Side-chain replacements in a nanobody against a ParE-like toxin

The target is a bacterial ParE-like toxin domain-containing protein, or possibly one domain of it.

Target sequence: MISRTAERFRKLLADLPKETQRQAREAYAQFKKDPYYPGLHFKRVHSKRPIYAVRISREYRALGIQQDSEIIWFWVGSHTDYDNILKQLRHA

Starting nanobody (VHH) binder, numbered sequentially along the chain: QLQLVESGGGLVQAGGSMRLSCAASGSITGYYMGWHRQAPGKQRELVAAILYSSTLYYDSVKGRFTISRDNTKNTVYLQMNSLKVEDTAVYYCARSSILDFDEYYWGQGTQVTVSS

Predicted complex (target, then binder):
């Protein structure tokens, strides 16, 4: 599975705390080794669209969408915003 | 159809401050709301965007500009501090979805001119 990041994801990440940016790089490296490493909490979070989540840290999450054999990370942010996004996507 | 109307632009001296507003005719909750700018002879560039409490900024404005929103008024703001001559541009408000990265609704733009 090829892992890519959207420009908007990269800009979102750059505006987060430096420690969170470091944690995101570590999570990305772990994802490339083994997407199913338990600490990542890699899981599908939408019943209709191939949208997946990973844990960056206790307070931060990332969202990706699978297209063919690759996943495109399109959002990263707080757990609170993550919950709001999931609620919005369920109703879409 | 969604309409976005910018206001608050004008002439300001370098080092000064200015606040831009963008009033939307519909809900902005759950959408990326952003500010872009275009200086003469340059491509339009993303300045700042907000989704819920998540924000992003272009590097050259980080620490000087602040994006915020009021969902009850369907309004997005750009507070611009420590303005520089290079910040002179037409500033555009935009709305895009979380999933459709190329889908934008655009305002008419507001001119910001920073004089030395």
């Amino acid at each position: 599975m090829i892992s890519r990041t959207a420009e908007r994801f990269r800009k979102l990440l750059a505006d987060l705390p430096k420690e969170t940016q470091r944690q995101a790089r570590e999570a990305y490296a772990q994802f490339k080794k083994d997407p199913y490493y338990p600490g990542l909490h890699f899981k599908r979070v939408h019943s209709k669209r191939p949208i997946y989540a990973v844990r960056i840290s206790r307070e931060y999450r990332a969202l990706g969408i699978q297209q063919d054999s690759e996943i495109i990370w399109f959002w990263v942010g707080s757990h609170t915003d993550y919950d709001n996004i999931l609620k919005q996507l369920r109703h879409a | 159809q969604l309409q976005l109307v910018e206001s608050g632009g004008g002439l300001v001296q370098a080092g000064g401050s200015m606040r831009l507003s963008c009033a939307a005719s519909g809900s902005i909750t759950g959408y990326y709301m952003g500010w872009h700018r275009q200086a003469p002879g340059k491509q339009r560039e993303l300045v700042a965007a907000i989704l819920y409490s998540s924000t992003l900024y272009y590097d050259s404005v980080k620490g000087r500009f602040t994006i915020s929103r009021d969902n009850t008024k369907n309004t997005v703001y750009l507070q611009m501090n420590s303005l520089k001559v290079e910040d002179t541009a037409v500033y555009y408000c935009a709305r895009s979805s979380i999933l459709d990265f190329d889908e934008y609704y655009w305002g008419q733009g507001t001119q910001v001119t920073v004089s030395s």

All structures and binding effects described here come from computation, not from experiment.

1. Tyr57His changes a binder CDR2 residue that only grazes target Asp15. The mutant outperforms the starting sequence in silico and becomes the working design. His57 forms a hydrogen bond to Asp15, and binder Ser54 gains one to target Trp75. The smaller ring probably places a donor where the carboxylate can reach it.

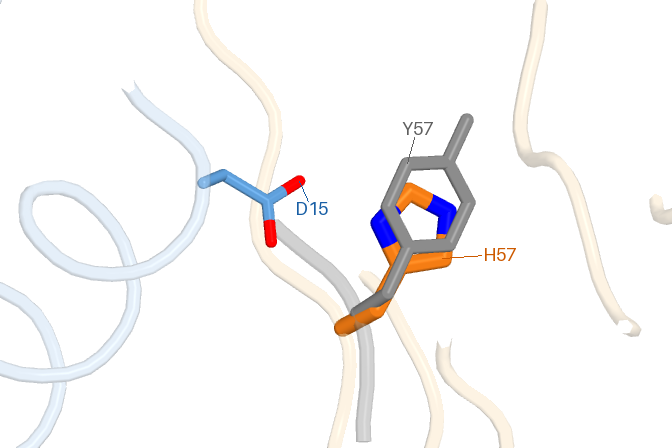
Tyr57His beside target Asp15, with the old side chain gray, the new one orange and the target blue, as in all close-ups. In every panel, a dashed line is a polar contact in that particular model; some don't hold up in repeat predictions, and the text doesn't count them.

2. Thr55Ala removes a binder CDR2 hydroxyl that hydrogen-bonds to target Asp15. The replacement is expected to reduce affinity greatly, and Thr55 stays. Alanine makes only marginal contact with target Leu12 and Asp15, and the bond from binder Ser54 to target Trp75 disappears. The likely cost is that a methyl group offers the carboxylate no polar partner.

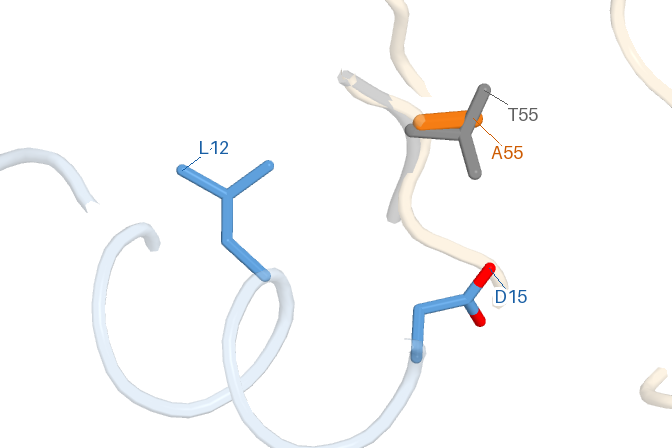
Thr55Ala with target Leu12 and Asp15.

3. His57Lys puts a long, positively charged side chain in place of the binder histidine bonded to target Asp15. This mutant scores below the working design and is set aside. Lys57 forms a salt bridge with Asp15 and a backbone hydrogen bond to target Lys11, while binder Ile98 gains contact with target Trp75. However, binder Ser54 loses its hydrogen bonds to target Trp75 and Asp81, which suggests that the charge pair comes at the expense of the neighboring loop's fit.

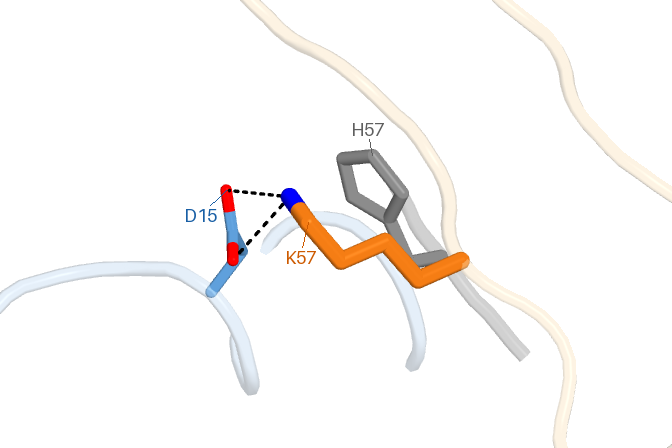
His57Lys with target Asp15.

4. Leu56Phe enlarges a binder CDR2 side chain that rests against target helix residues Arg8, Lys11 and Leu12. By the model, the mutant is much less likely to bind, so leucine is retained. Phe56 still meets Lys11 and Leu12 but not Arg8. Binder Tyr32 gains contact with target Leu12, and binder Ser54 loses its bond to target Trp75. A broad, rigid ring may follow this helical surface less well than leucine does.

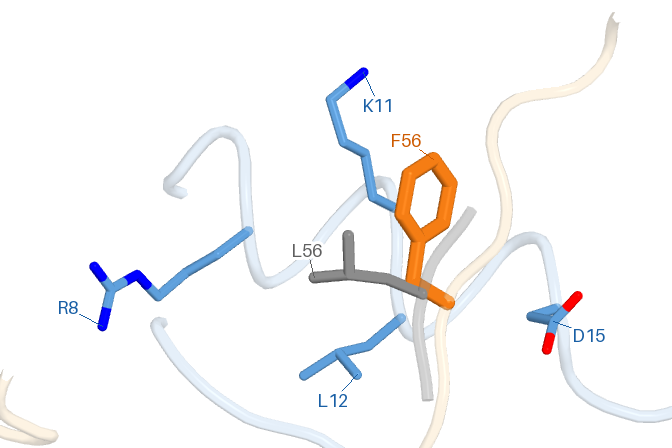
Leu56Phe with target Arg8, Lys11, Leu12 and Asp15.

5. Tyr52Ile/Ser53Gly/His57Asp alters the binder's CDR2. Tyr52 lies against target Asp81, Asn84 and Ile85 and hydrogen-bonds to target Gln88, while Ser53 and His57 bond to target Asp81 and Asp15, respectively. The combination underperforms by a wide margin in silico and is dropped. The model gives no reliable bound arrangement, so the new contacts are unknown. Loss of the ring, loss of the serine hydroxyl and repulsion between binder Asp57 and target Asp15 could each contribute.

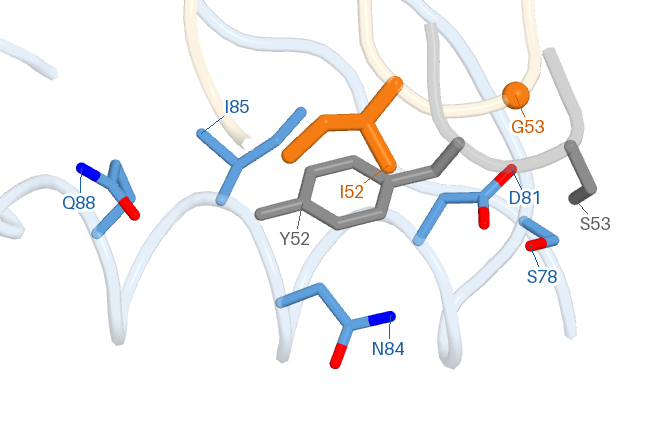
Tyr52Ile and Ser53Gly with target Ser78, Asp81, Asn84, Ile85 and Gln88.

6. Ser53Thr/Tyr58Ile/Ile98Leu spans the binder's CDR2 and CDR3. Ser53 bonds to target Asp81 through backbone and side chain, Tyr58 leans on target Lys11, and Ile98 contacts target Phe74 and Ile85. Together the replacements are expected to enhance affinity, and all three enter the working design. Thr53 keeps the hydrogen bonds and also packs against Asp81, and Ile58 still meets Lys11. Leu98 touches target Phe74 and Leu89, while binder Leu99 loses contact with the latter. Closer packing around preserved polar contacts may explain the gain, but no single replacement can be credited.

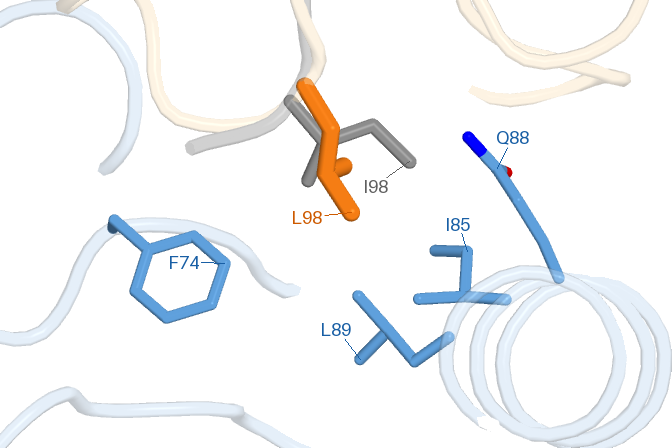
Ile98Leu with target Phe74, Ile85, Gln88 and Leu89.

7. Gly30Tyr/Tyr32Ile/Ser96Trp changes the binder's CDR1 and CDR3. The Gly30 backbone bonds to target Gln88, Tyr32 lies against target Arg8, and Ser96 hydrogen-bonds to the same arginine. The mutant scores far below the working design and is not kept. Its placement on the target is uncertain. Large rings at formerly small positions may crowd the interface, although their effects cannot be separated from the loss of Tyr32.

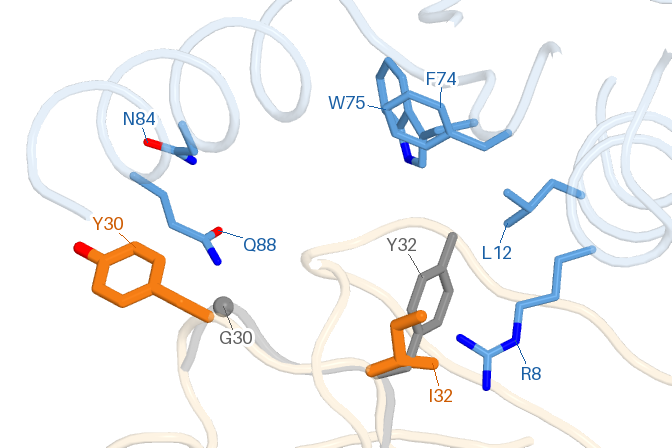
Tyr32Ile and Gly30Tyr, overlaid on the earlier design's pose, with target Arg8, Leu12, Phe74, Trp75, Asn84 and Gln88.

8. Phe101Pro replaces a binder CDR3 residue that has no consistent target contact in the working design. The model finds this mutant more likely to bind, and Pro101 is carried forward. Proline only brushes target Arg8, and binder Tyr104 loses its hydrogen bond to that residue, so the contacts do not explain the gain. One possibility is that proline's restricted backbone steadies the loop.

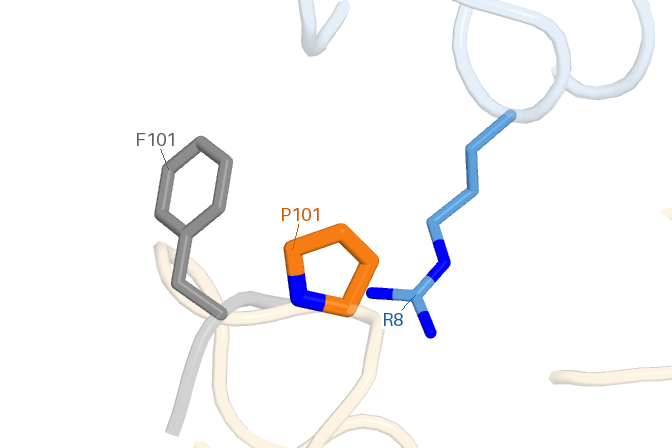
Phe101Pro near target Arg8, with the previous binder overlaid on the new pose.

9. Tyr32Phe/Thr55Ala/Ile58Asp affects binder residues facing one target helix. Tyr32 rests on target Arg8, Thr55 bonds to target Asp15, and Ile58 scarcely reaches target Lys11. The set is expected to hurt, and the working design is unchanged. Phe32 contacts target Arg8 and Leu12 and Asp58 forms a salt bridge with Lys11, but Ala55 merely grazes Leu12 and Asp15. Binder Thr53 and Leu98 lose their packing against target Asp81 and Leu89, respectively. Given mutant 2, Thr55Ala is a plausible cause, and the value of the salt bridge remains unresolved.

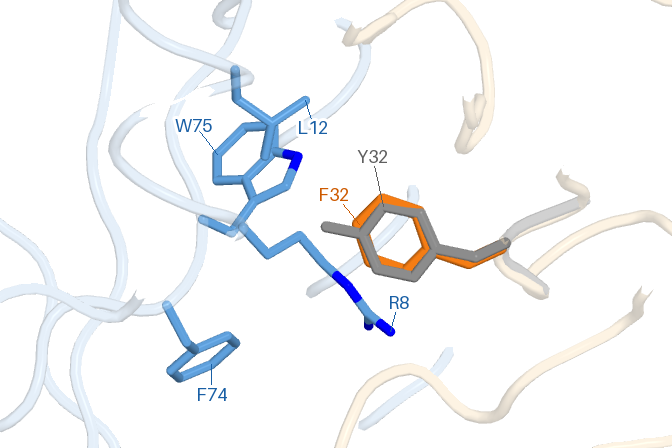
Tyr32Phe with target Arg8, Leu12, Phe74 and Trp75.

10. Leu51Lys introduces a charge at a binder CDR2 position in light contact with target Trp75, Asp81 and Ile85. A large reduction in affinity is expected, and Leu51 remains. No dependable complex is predicted. Despite the nearby aspartate, the surroundings are largely nonpolar, and burying an ammonium group there is probably costly.

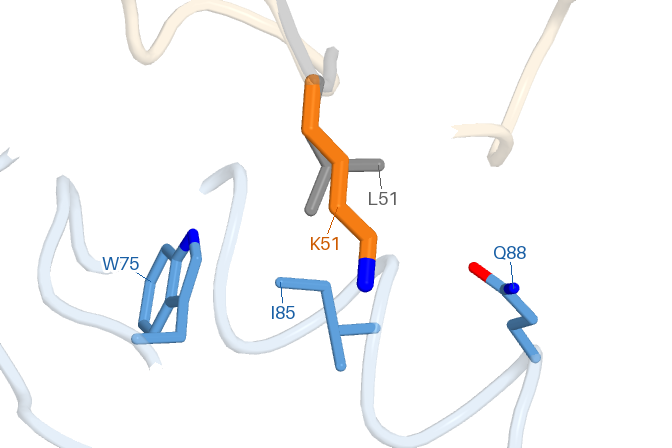
Leu51Lys, overlaid on the earlier design's pose, with target Trp75, Ile85 and Gln88.

11. Ser54Lys lengthens a binder CDR2 residue whose backbone and hydroxyl bond to target Asp81. In silico the mutant underperforms severely, and it is discarded. The model cannot place it with confidence. Lysine could in principle pair with aspartate, but this closely fitted position seems to have room only for a short hydrogen-bond donor.

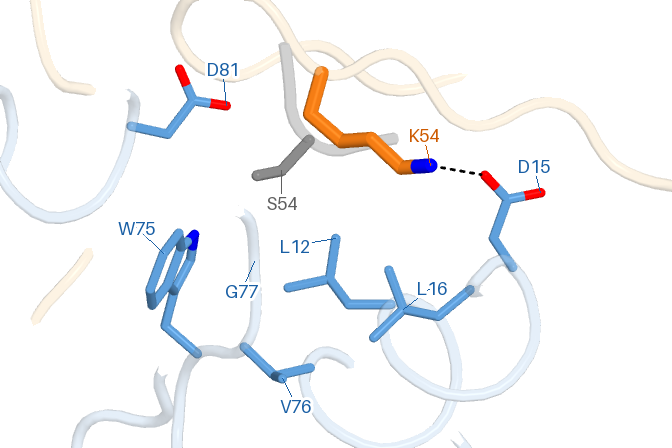
Ser54Lys with target Leu12, Asp15, Leu16, Trp75, Val76, Gly77 and Asp81.

12. Tyr52Phe removes the hydroxyl from the binder ring that covers target Asp81, Asn84 and Ile85 and bonds to target Gln88. It scores far below the working design, which keeps tyrosine. Phe52 preserves the packing but lacks the bond to Gln88. Because the side chains differ only by the hydroxyl, that bond is the most likely source of the difference.

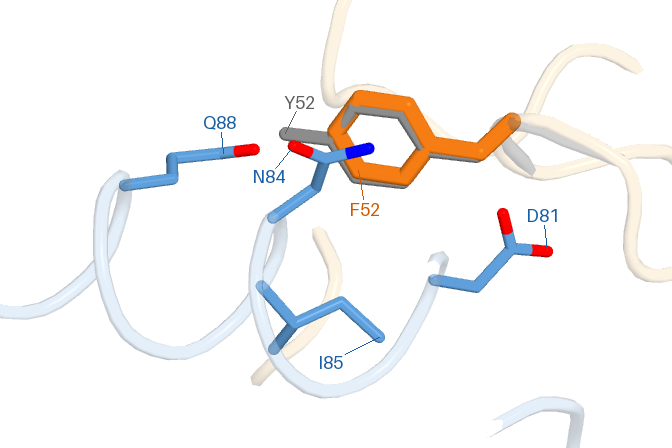
Tyr52Phe with target Asp81, Asn84, Ile85 and Gln88.

13. Leu51Arg places a guanidinium group where the binder's leucine skims target Trp75, Asp81 and Ile85. Binding becomes far less likely, by the model, and the replacement is rejected. As with lysine, no trustworthy bound structure emerges. Both results suggest that a long cationic side chain fits poorly here, even though leucine itself makes little contact.

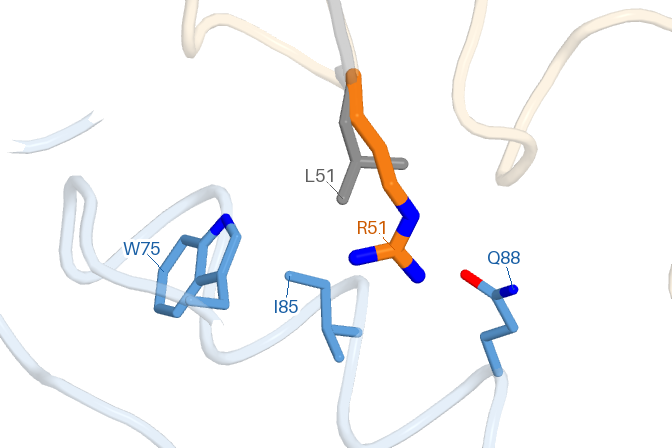
Leu51Arg, overlaid on the earlier design's pose, with target Trp75, Ile85 and Gln88.

14. Ser96Glu substitutes an acid for the binder CDR3 serine that hydrogen-bonds to target Arg8. It is expected to hurt greatly, so Ser96 is retained. The predicted complex is too uncertain to show whether a salt bridge forms. Glutamate may be too long for the space despite its complementary charge, a reading also consistent with the tryptophan in mutant 7.

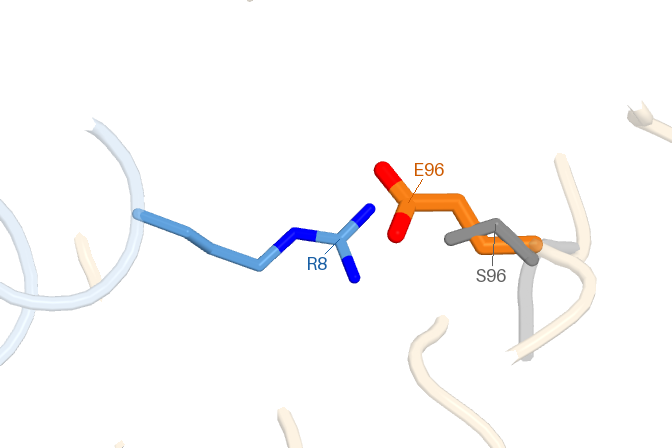
Ser96Glu, overlaid on the earlier design's pose, with target Arg8.

15. Tyr32Phe/Thr53Ser/Leu98Ile makes conservative changes in each binder CDR. Tyr32 contacts target Arg8, Thr53 bonds to and presses against target Asp81, and Leu98 meets target Phe74 and Leu89. The mutant scores far below the working design and is not adopted. Phe32 adds contact with target Leu12, Ser53 keeps the hydrogen bonds without the packing, and Ile98 trades target Leu89 for Ile85. This reverses part of mutant 6 and fits a benefit from Thr53, Leu98 or both, although Tyr32Phe may also contribute.

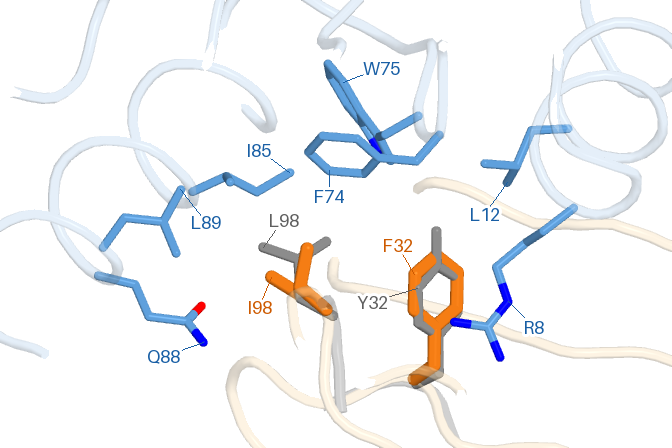
Leu98Ile and Tyr32Phe with target Arg8, Leu12, Phe74, Trp75, Ile85, Gln88 and Leu89.

16. Tyr32Phe/Thr55Ala/Leu98Ile alters the binder's ring on target Arg8, its hydroxyl bonded to target Asp15, and its leucine against target Phe74 and Leu89. These replacements are expected to reduce affinity sharply, and none is kept. Phe32 now contacts target Arg8, Phe74 and Trp75, Ile98 meets target Ile51, Ile65 and Phe74, and Ala55 just reaches target Leu12. Binder Ser54 gains packing against target Trp75, but binder Ser97 loses its backbone bond to Arg8. The new nonpolar contacts apparently fail to compensate for the lost hydrogen bonds.

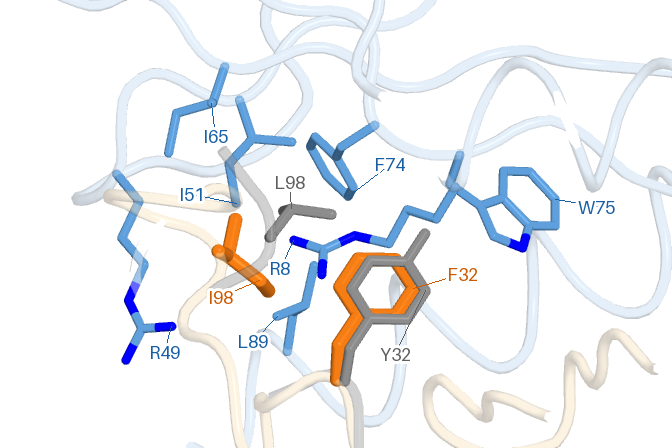
Leu98Ile and Tyr32Phe with target Arg8, Arg49, Ile51, Ile65, Phe74, Trp75 and Leu89, the previous binder being overlaid on the new pose.

The best design overall is mutant 8, which carries Ser53Thr/Tyr57His/Tyr58Ile/Ile98Leu/Phe101Pro. It far outperforms the starting nanobody in silico, and its interface is predicted with confidence.

Final sequence: QLQLVESGGGLVQAGGSMRLSCAASGSITGYYMGWHRQAPGKQRELVAAILYTSTLHIDSVKGRFTISRDNTKNTVYLQMNSLKVEDTAVYYCARSSLLDPDEYYWGQGTQVTVSS

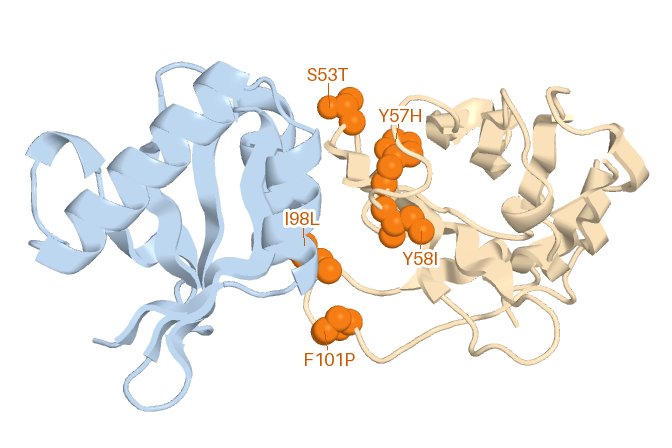
The final complex, with the target pale blue, the binder pale orange and the side chains that differ from the start shown as orange spheres.

The predictions favor a binder that meets the target's Asp15 and Asp81 with compact hydrogen-bond donors in CDR2. Binder Thr55 and His57 serve Asp15, which also forms a salt bridge with binder framework residue Lys62, while binder Thr53 and Ser54 serve Asp81. Binder position 52 prefers tyrosine, whose ring covers the target helix around Ile85 and whose hydroxyl reaches target Gln88, also a partner of the binder's Gly30 backbone. Target Arg8 is held by the binder's Tyr32 ring, small Ser96 side chain and Ser97 backbone.

The favored nonpolar contacts come largely from binder leucines: Leu56 on target Lys11 and Leu12, and Leu98 and Leu99 on the target patch around Phe74 and Leu89. Support for Leu98, like that for Thr53, comes only from combined replacements. Proline is preferred to phenylalanine at binder position 101, possibly for loop shape. In the binder, the predictions argue against removing the hydroxyls at 52 and 55, placing a bulky ring at 56, or introducing long charged side chains at 51, 54, 57 and 96, even where the target offers an opposite charge nearby.